# A minibinder for an iron-sulfur cluster assembly accessory protein

The target, from Chromatiales and possibly one domain of the full protein: MITLTPAAAAKIREAAQEAGVDEPRIRVAAQRALDGEFQYAFGFDDLGVQEHDFRFQSEGVEIVVSRDSMPLLDGATLDFVEIEPGDFRFIFLNPNDPSYVPPAEGGQGT

The starting 74-residue binder: SDEELIEEIVEEARRNGLRVMFLTPNGEERVYVPKGSPEALDELRRVLRRLFREDPEYGEFIVNFMRELLRRRQ

Predicted structure:
Amino acid sequence: MITLTPAAAAKIREAAQEAGVDEPRIRVAAQRALDGEFQYAFGFDDLGVQEHDFRFQSEGVEIVVSRDSMPLLDGATLDFVEIEPGDFRFIFLNPNDPSYVPPAEGGQGT
Amino acid sequence: SDEELIEEIVEEARRNGLRVMFLTPNGEERVYVPKGSPEALDELRRVLRRLFREDPEYGEFIVNFMRELLRRRQ
Repeated sequence: MITLTPAAAAKIREAAQEAGVDEPRIRVAAQRALDGEFQYAFGFDDLGVQEHDFRFQSEGVEIVVSRDSMPLLDGATLDFVEIEPGDFRFIFLNPNDPSYVPPAEGGQGT
Repeated sequence: SDEELIEEIVEEARRNGLRVMFLTPNGEERVYVPKGSPEALDELRRVLRRLFREDPEYGEFIVNFMRELLRRRQ
């Protein structure tokens, strides 16, 4: 199962409005690079199909994942976070990724 | 070549209107290509060139991912 935080979903819906999409569907993909690092991509899927695709819903967004990507993404959460003041990024909180570091308390020591 | 792959997917995005967002582990750039936006196509080209220059493997991954979003057969 793949999920979105409310912040990630809100940003995706905002991007859908800019793109003229009423019911956003995103396709999420991952691969393991030759050096072992995980690489990710996601984007709007206009003509979503399910020829062995996995489909989920989270926060009002439909999520589609290919058979090949699913083992790499199972249990992952897509979040949208402020990494620096005014600088927001999508991140994958993915326990399957060997480079995944669980979120630490941000910005406490300013 | 990298440039051939880039121009192929940019041309597909131009014809079909590609709306894509992607994320690297460190929150790198995302791509957003609304229909009829030359500026978005130029930005897509710039992003793809950078991706291929820094990591050709990731560049190919992104091109293949975008092709899947468009479901174009060649």

The site centers on the target strand running from Gln39 to Phe44, flanked by Arg27, Phe90, Phe92 and loops containing aspartates. The binder meets it with its first strand, the loop that follows, and its third helix. All structures and outcomes here come from calculation, and none from experiment. Each variant carries binder substitutions and is compared with the reference, the best design up to that point.

## The edges of the site and the first strand

The first variant is p.Thr24Ile/p.Glu57Pro. Thr24 grazes target Tyr40 and Phe90, while Glu57 rests on target Ala33 and Leu34, hydrogen bonding to the Leu34 backbone. The pair is predicted to be neutral. Ile24 settles against target Tyr40, Phe42, Phe90 and Phe92, but Pro57 trades the glutamate's contacts for a backbone hydrogen bond to target Gln31, so gain and loss may cancel.

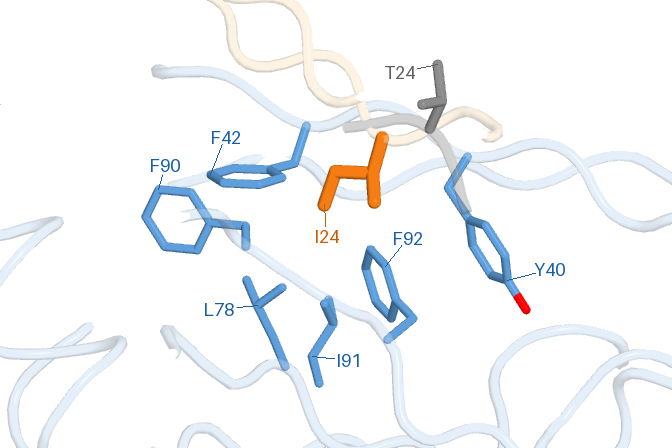
Position 24 in p.Thr24Ile beside target Tyr40, Phe42, Phe90 and Phe92, with the old side chain gray, the new one orange and target residues blue. Each close-up shows one of several predicted models, with close polar atoms joined by dashes; a bond that most other predictions lack is treated as absent in the text.

In p.Tyr32Glu/p.Tyr58Phe, Tyr32 starts at the fringe of target Ala19, and Tyr58 lies on target Gln39 and hydrogen bonds to the Tyr40 backbone. The calculation has no real preference. Glu32 makes no lasting contact and Phe58 keeps the Gln39 packing, suggesting that the hydroxyl at 58 is dispensable.

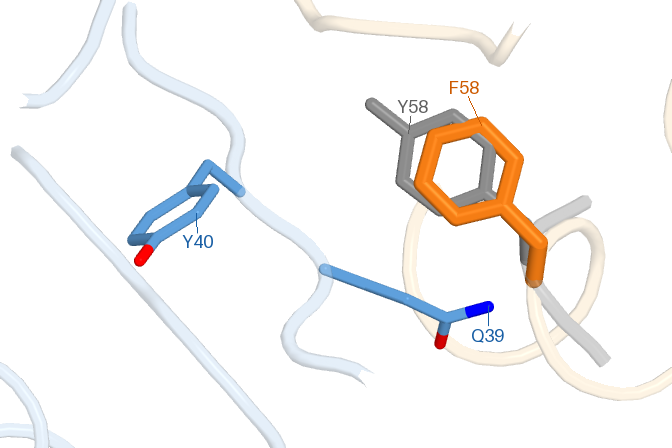
The p.Tyr58Phe substitution near target Gln39 and Tyr40.

Next, p.Phe22Val/p.Leu23Phe alters Phe22, whose backbone pairs with target Phe42, and Leu23, which skims target Tyr40 to Phe42. By the model, binding is about as likely as before. Phe23 nestles among target Tyr40, Phe42, Phe90, Ile91 and Phe92, but Val22 loses the backbone bond, perhaps offsetting that packing.

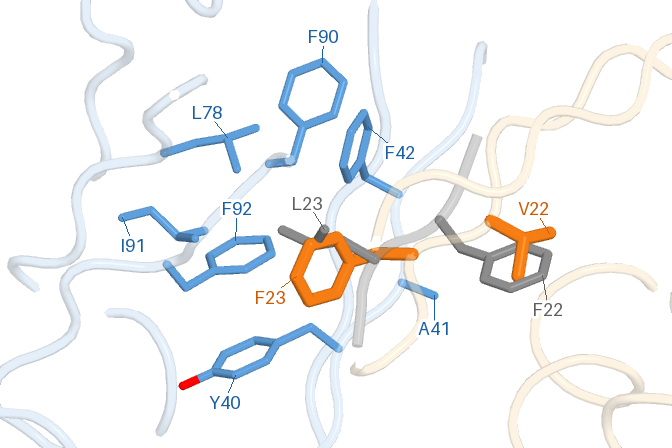
The p.Phe22Val/p.Leu23Phe pair with target Tyr40 to Phe42 and Phe90 to Phe92.

With p.Pro25Lys/p.Arg71Glu, the residues replaced are a loop proline without steady contact and an arginine leaning on target Leu47. The predicted effect is neutral. Lys25 only brushes target Gln39, and Glu71 target Leu47, so the arginine's packing seems to matter little.

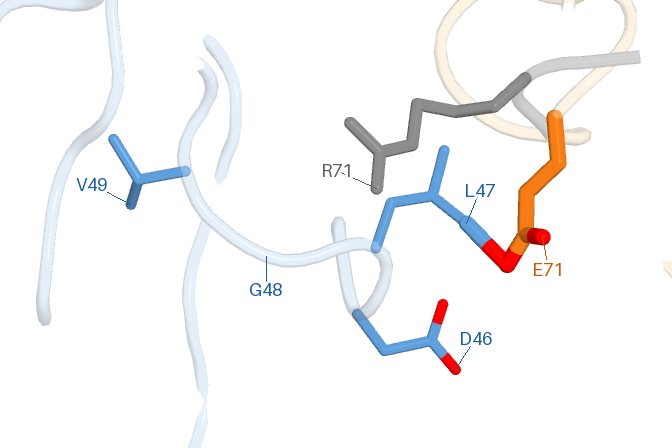
The p.Arg71Glu substitution beside target Asp46 to Val49.

In p.Met21Trp/p.Tyr58Phe, Met21 has only glancing contact with target Phe42 and Gly43, and Tyr58 touches target Gln39 and Tyr40. This variant is favored by the calculation and becomes the reference. Trp21 packs against target Ala15, Phe42, Gly43, Phe44 and Phe90. Backbone bonds now join Trp21 to target Phe42, replacing the one from Phe22, and Leu23 to target Tyr40. Phe58 stays on target Gln39. The broad indole covering a hydrophobic patch is a plausible cause, though it is not tested alone.

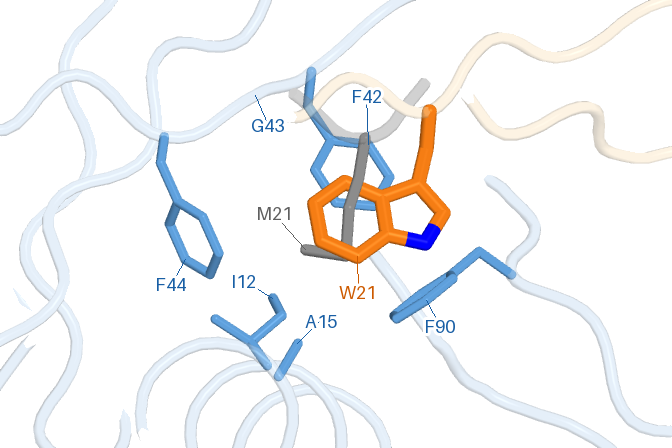
The p.Met21Trp substitution among target Ile12, Ala15, Phe42, Phe44 and Phe90.

## The third helix and the loop at position 27

The variant p.Phe58Leu/p.Leu69Glu replaces the ring on target Gln39 and a leucine lying across target Arg27, Gly43 and Asp45. It is predicted to be deleterious. Leu58 still meets target Gln39. Glu69 forms a salt bridge with target Arg27, but binder Glu68 loses its own, and the new carboxylate sits near target Asp45. Repulsion and lost packing may outweigh the relocated bridge.

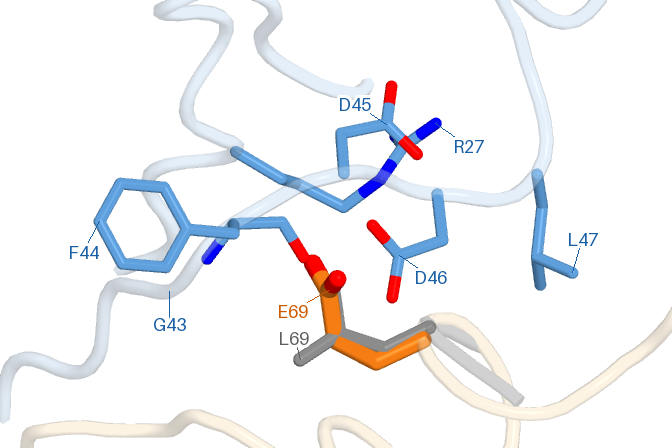
The p.Leu69Glu substitution with target Arg27 and Gly43 to Leu47.

In p.Gly27Trp/p.Arg72Thr, binder Gly27 grazes target Arg89, while Arg72 lies on target Leu47 and Gln50, near the like charge of target Arg27. The model makes this variant less likely to bind. Trp27 finds no steady partner, and Thr72 keeps only target Leu47. The cost could be that lost reach, or the loss of a glycine, which permits loop conformations that other residues resist.

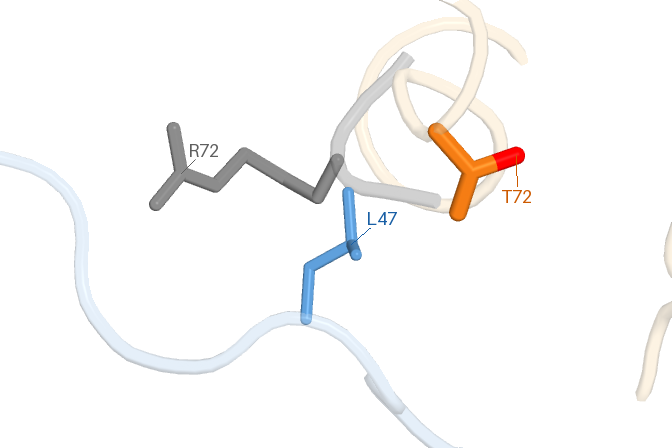
The p.Arg72Thr substitution near target Leu47, with the old binder overlaid on the new pose.

For p.Tyr32Leu/p.Leu69Ala, the starting points are Tyr32, just touching target Glu18 and Ala19, and Leu69, on target Arg27, Gly43 and Asp45. The calculation disfavors the pair. Leu32 has no stable contact, Ala69 only skims the surface, and the salt bridge from Glu68 to target Arg27 disappears. Alanine is probably too short to fill the leucine's place.

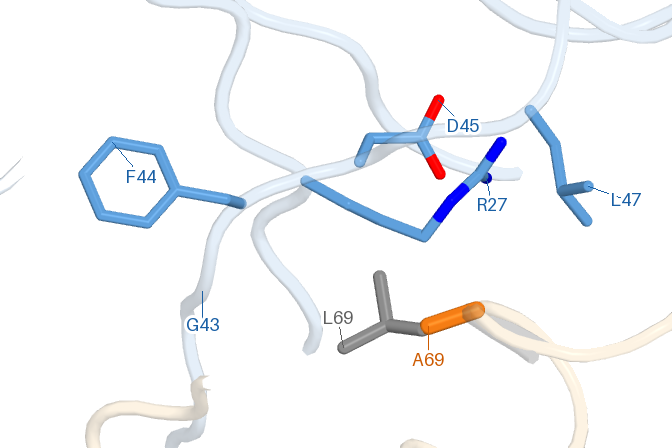
The p.Leu69Ala substitution facing target Arg27, Gly43, Asp45 and Leu47.

The pair p.Gly27Glu/p.Phe65Val changes the glycine near target Arg89 and a ring spanning target Arg27, Ala29 and Ala41 to Gly43. Binding becomes less likely, by the model. Glu27 forms no salt bridge with target Arg89, and Val65 retains only target Ala41. Small target side chains leave a shallow surface here that seems to need a large partner, although removing the glycine may also contribute.

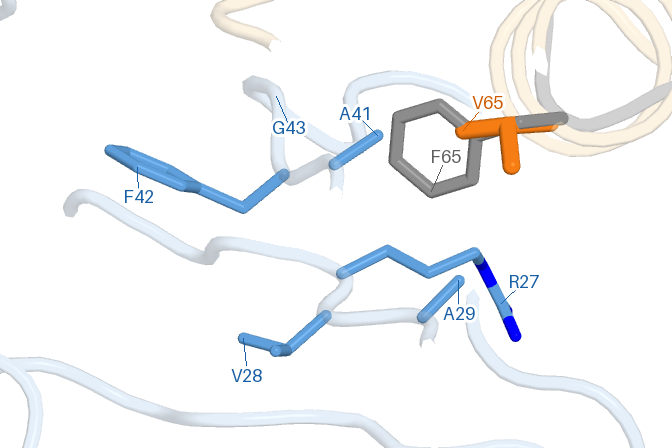
The p.Phe65Val substitution over target Arg27, Ala29 and Ala41 to Gly43.

## The paired strands and the aromatic cluster

In p.Trp21Met/p.Leu23Glu, both original residues pair with the target strand, Trp21 covering the patch around target Phe42 and Leu23 touching target Tyr40 and Phe90 to Phe92. The result is disfavored by the calculation. Met21 keeps its backbone bond but packs only on target Phe42 and Phe90, while Glu23 loses its bond and nearly all contact. A carboxylate is likely a poor match for these aromatic rings.

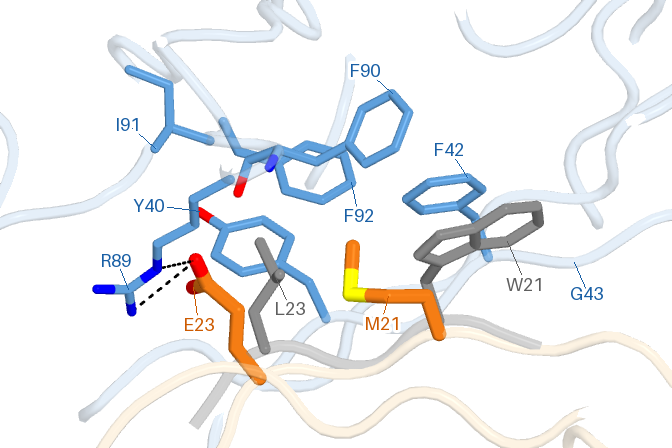
The p.Trp21Met/p.Leu23Glu pair with target Tyr40, Phe42, Phe90 and Phe92.

The variant p.Val20Met/p.Gly27Phe alters two light contacts, Val20 with target Phe42 and Gly43, and Gly27 with target Arg89. The prediction is deleterious. Both new residues remain marginal, so the contacts do not explain it. Every replacement of binder Gly27 has accompanied a decline, hinting that the loop needs glycine.

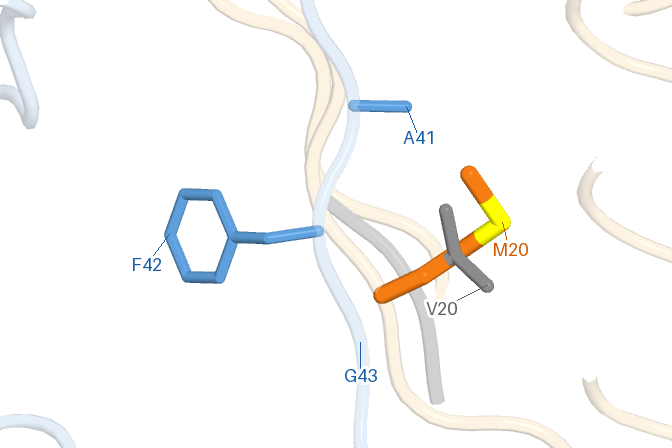
The p.Val20Met substitution beside target Ala41, Phe42 and Gly43.

Next comes p.Leu23Met/p.Pro25Lys, where Leu23 sits on target Tyr40 and Phe90 to Phe92 and Pro25 has no steady partner. The pair is predicted to be beneficial and is carried forward as the reference. Met23 keeps the backbone bond to target Tyr40 and trades target Ile91 for Phe42. Lys25 packs on target Glu37 with a backbone hydrogen bond, which it did not do in the earlier background. A flexible hydrophobic side chain and a better anchored loop could each help.

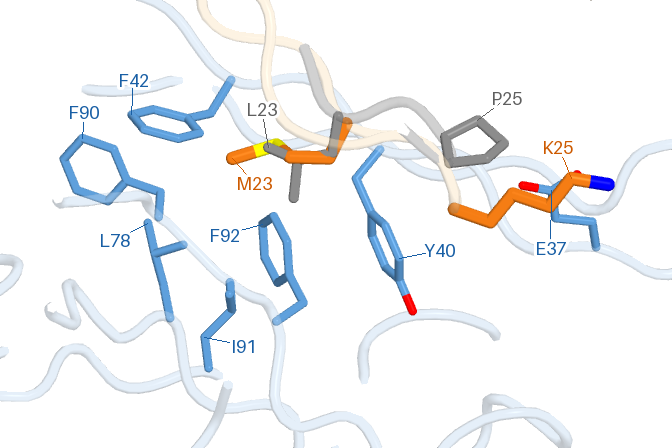
The p.Leu23Met/p.Pro25Lys pair with target Glu37, Tyr40, Phe42, Phe90 and Phe92.

In p.Phe22Tyr/p.Ile62Asp, both original residues face target Ala41, Phe22 firmly and Ile62 lightly. The calculation strongly disfavors this variant. The pose shifts, Tyr22 barely reaches the target and Asp62 has no steady contact. Binder Arg19 also loses its backbone bond to target Phe44, and Trp21 its packing there. Added polarity where strand and helix meet the target may unsettle both.

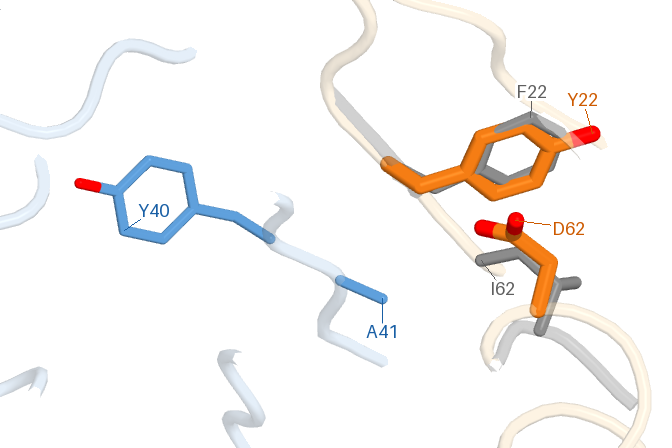
The p.Phe22Tyr/p.Ile62Asp pair near target Tyr40 and Ala41.

With p.Met23Phe/p.Glu57Val, the changes fall on the methionine in the target's aromatic cluster and the glutamate on target Ala33 and Leu34. The model sees little difference. Phe23 reproduces the methionine's contacts, Val57 keeps only target Leu34, and Lys25 lets go of target Glu37. Position 23 appears to accept several large hydrophobic residues.

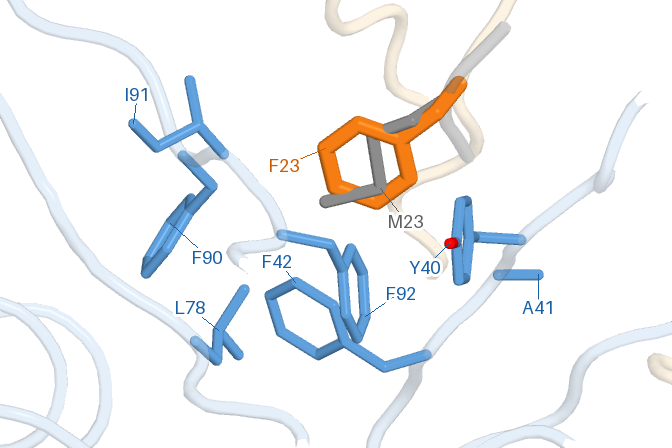
The p.Met23Phe substitution among target Tyr40, Phe42, Phe90 and Phe92.

The pair p.Trp21Tyr/p.Glu68Arg replaces the indole around target Phe42 and a glutamate that forms a salt bridge with target Arg27 while lying near target Asp53. It is predicted to be neutral. Tyr21 retains the backbone bond and packing on target Phe42 and Phe90. Arg68 bridges to target Asp53 but brings like charge to target Arg27, apparently exchanging one attraction and repulsion for another.

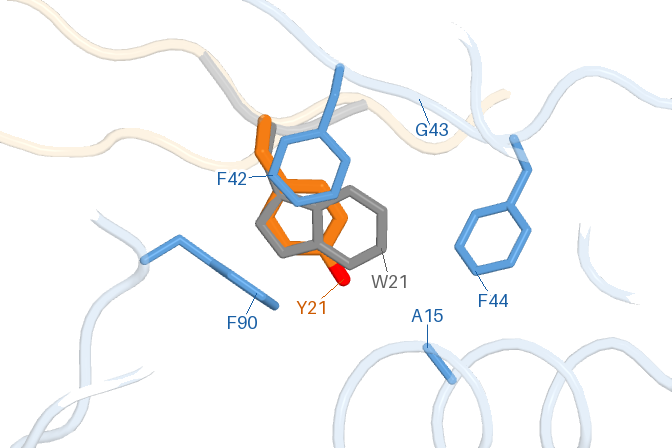
The p.Trp21Tyr substitution with target Ala15, Phe42, Phe44 and Phe90.

## The ends of the first strand and the helix tip

In p.Thr24Val/p.Leu69Tyr, Thr24 brushes target Glu37 and Gln39, and Leu69 covers target Arg27, Gly43 and Asp45. By the model, this variant is far less likely to bind. Val24 only grazes target Tyr40, Tyr69 packs on target Asp45 alone, and Met23 loses its backbone bond to target Tyr40. Isoleucine at 24 was tolerated earlier, whereas every change at 69 accompanies a decline, so a poorly fitting tyrosine is the likelier cause.

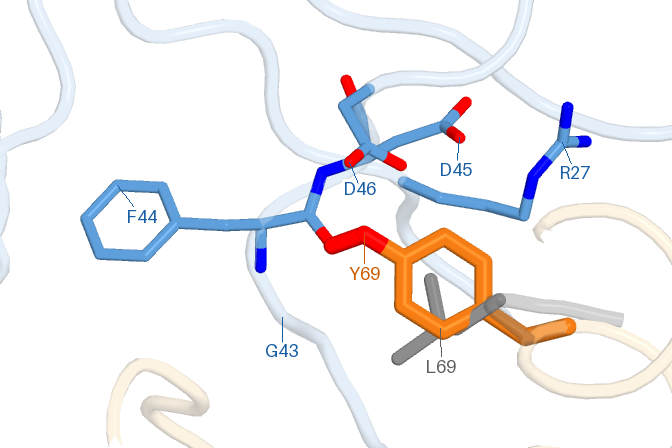
The p.Leu69Tyr substitution with target Arg27 and Gly43 to Asp46.

The variant p.Arg19Glu/p.Thr24Ser changes Arg19, which forms a salt bridge with target Glu18 and both pairs with and packs on target Phe44, and Thr24, lightly touching target Glu37 and Gln39. The calculation favors it, making it the reference. Glu19 keeps the Phe44 contacts without the bridge, and Ser24 remains marginal. Neighboring Lys25 gains a salt bridge with target Asp35. A subtly repositioned loop might be responsible, but the substituted residues' own contacts give no explanation.

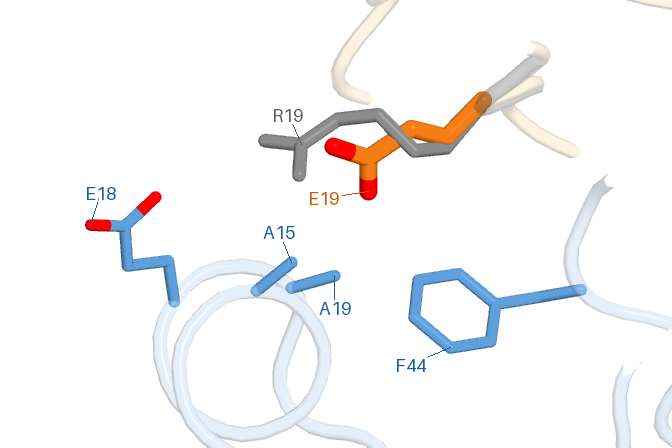
The p.Arg19Glu substitution near target Ala15, Glu18, Ala19 and Phe44.

In p.Met23Leu/p.Arg73Val, Met23 occupies the aromatic cluster and Arg73 skims target Asp46 and Leu47. The predicted outcome is essentially unchanged. Leu23 keeps the backbone bond and packs on target Tyr40, Phe42, Ile91 and Phe92, while Val73 has no steady contact. Methionine therefore seems to hold no special advantage over leucine here.

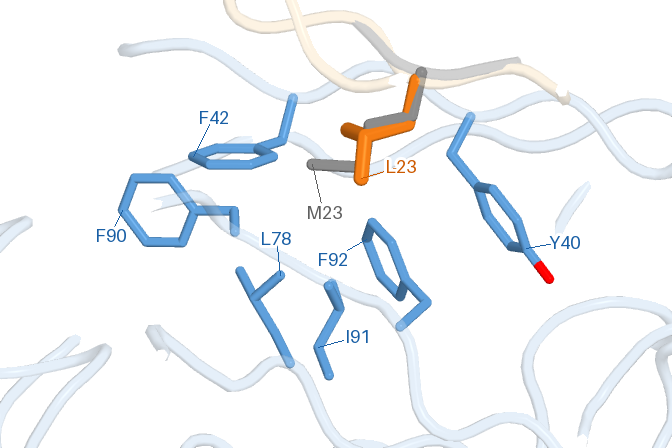
The p.Met23Leu substitution among target Tyr40, Phe42 and Phe90 to Phe92.

## The resulting design

The best design overall carries p.Arg19Glu/p.Met21Trp/p.Leu23Met/p.Thr24Ser/p.Pro25Lys/p.Tyr58Phe. It is far more likely to bind than the start, by the model, and its interface is predicted with confidence.

Its sequence: SDEELIEEIVEEARRNGLEVWFMSKNGEERVYVPKGSPEALDELRRVLRRLFREDPEFGEFIVNFMRELLRRRQ

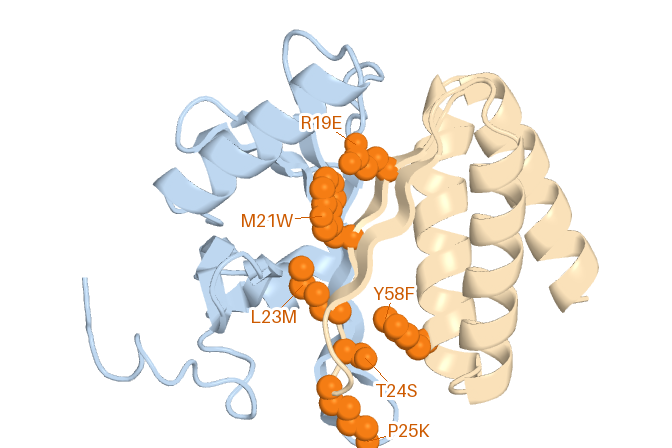
The final complex, with the target pale blue, the binder pale orange and the side chains that differ from the start as orange spheres.

## What the target wants

The predictions favor a binder strand whose positions 19, 21 and 23 pair through the backbone with target Phe44, Phe42 and Tyr40. Position 21 suits a large aromatic residue, tryptophan or perhaps tyrosine, and position 23 a bulky hydrophobic one such as methionine, leucine or phenylalanine. Lysine at 25 can reach target Asp35 and Glu37.

On the helix, the favored designs keep Phe61 and Phe65 over target Ala29 and Ala41, with Phe58 on target Gln39 and a medium-sized aliphatic residue, leucine, at 69. Position 57 is permissive, and 68 appears to take either charge.

Since the substitutions come in pairs, the cautions are inferences. The predictions argue against acidic residues at 23 and 62, a small side chain at 65, a charged, small or aromatic one at 69, and replacing the binder's Gly27.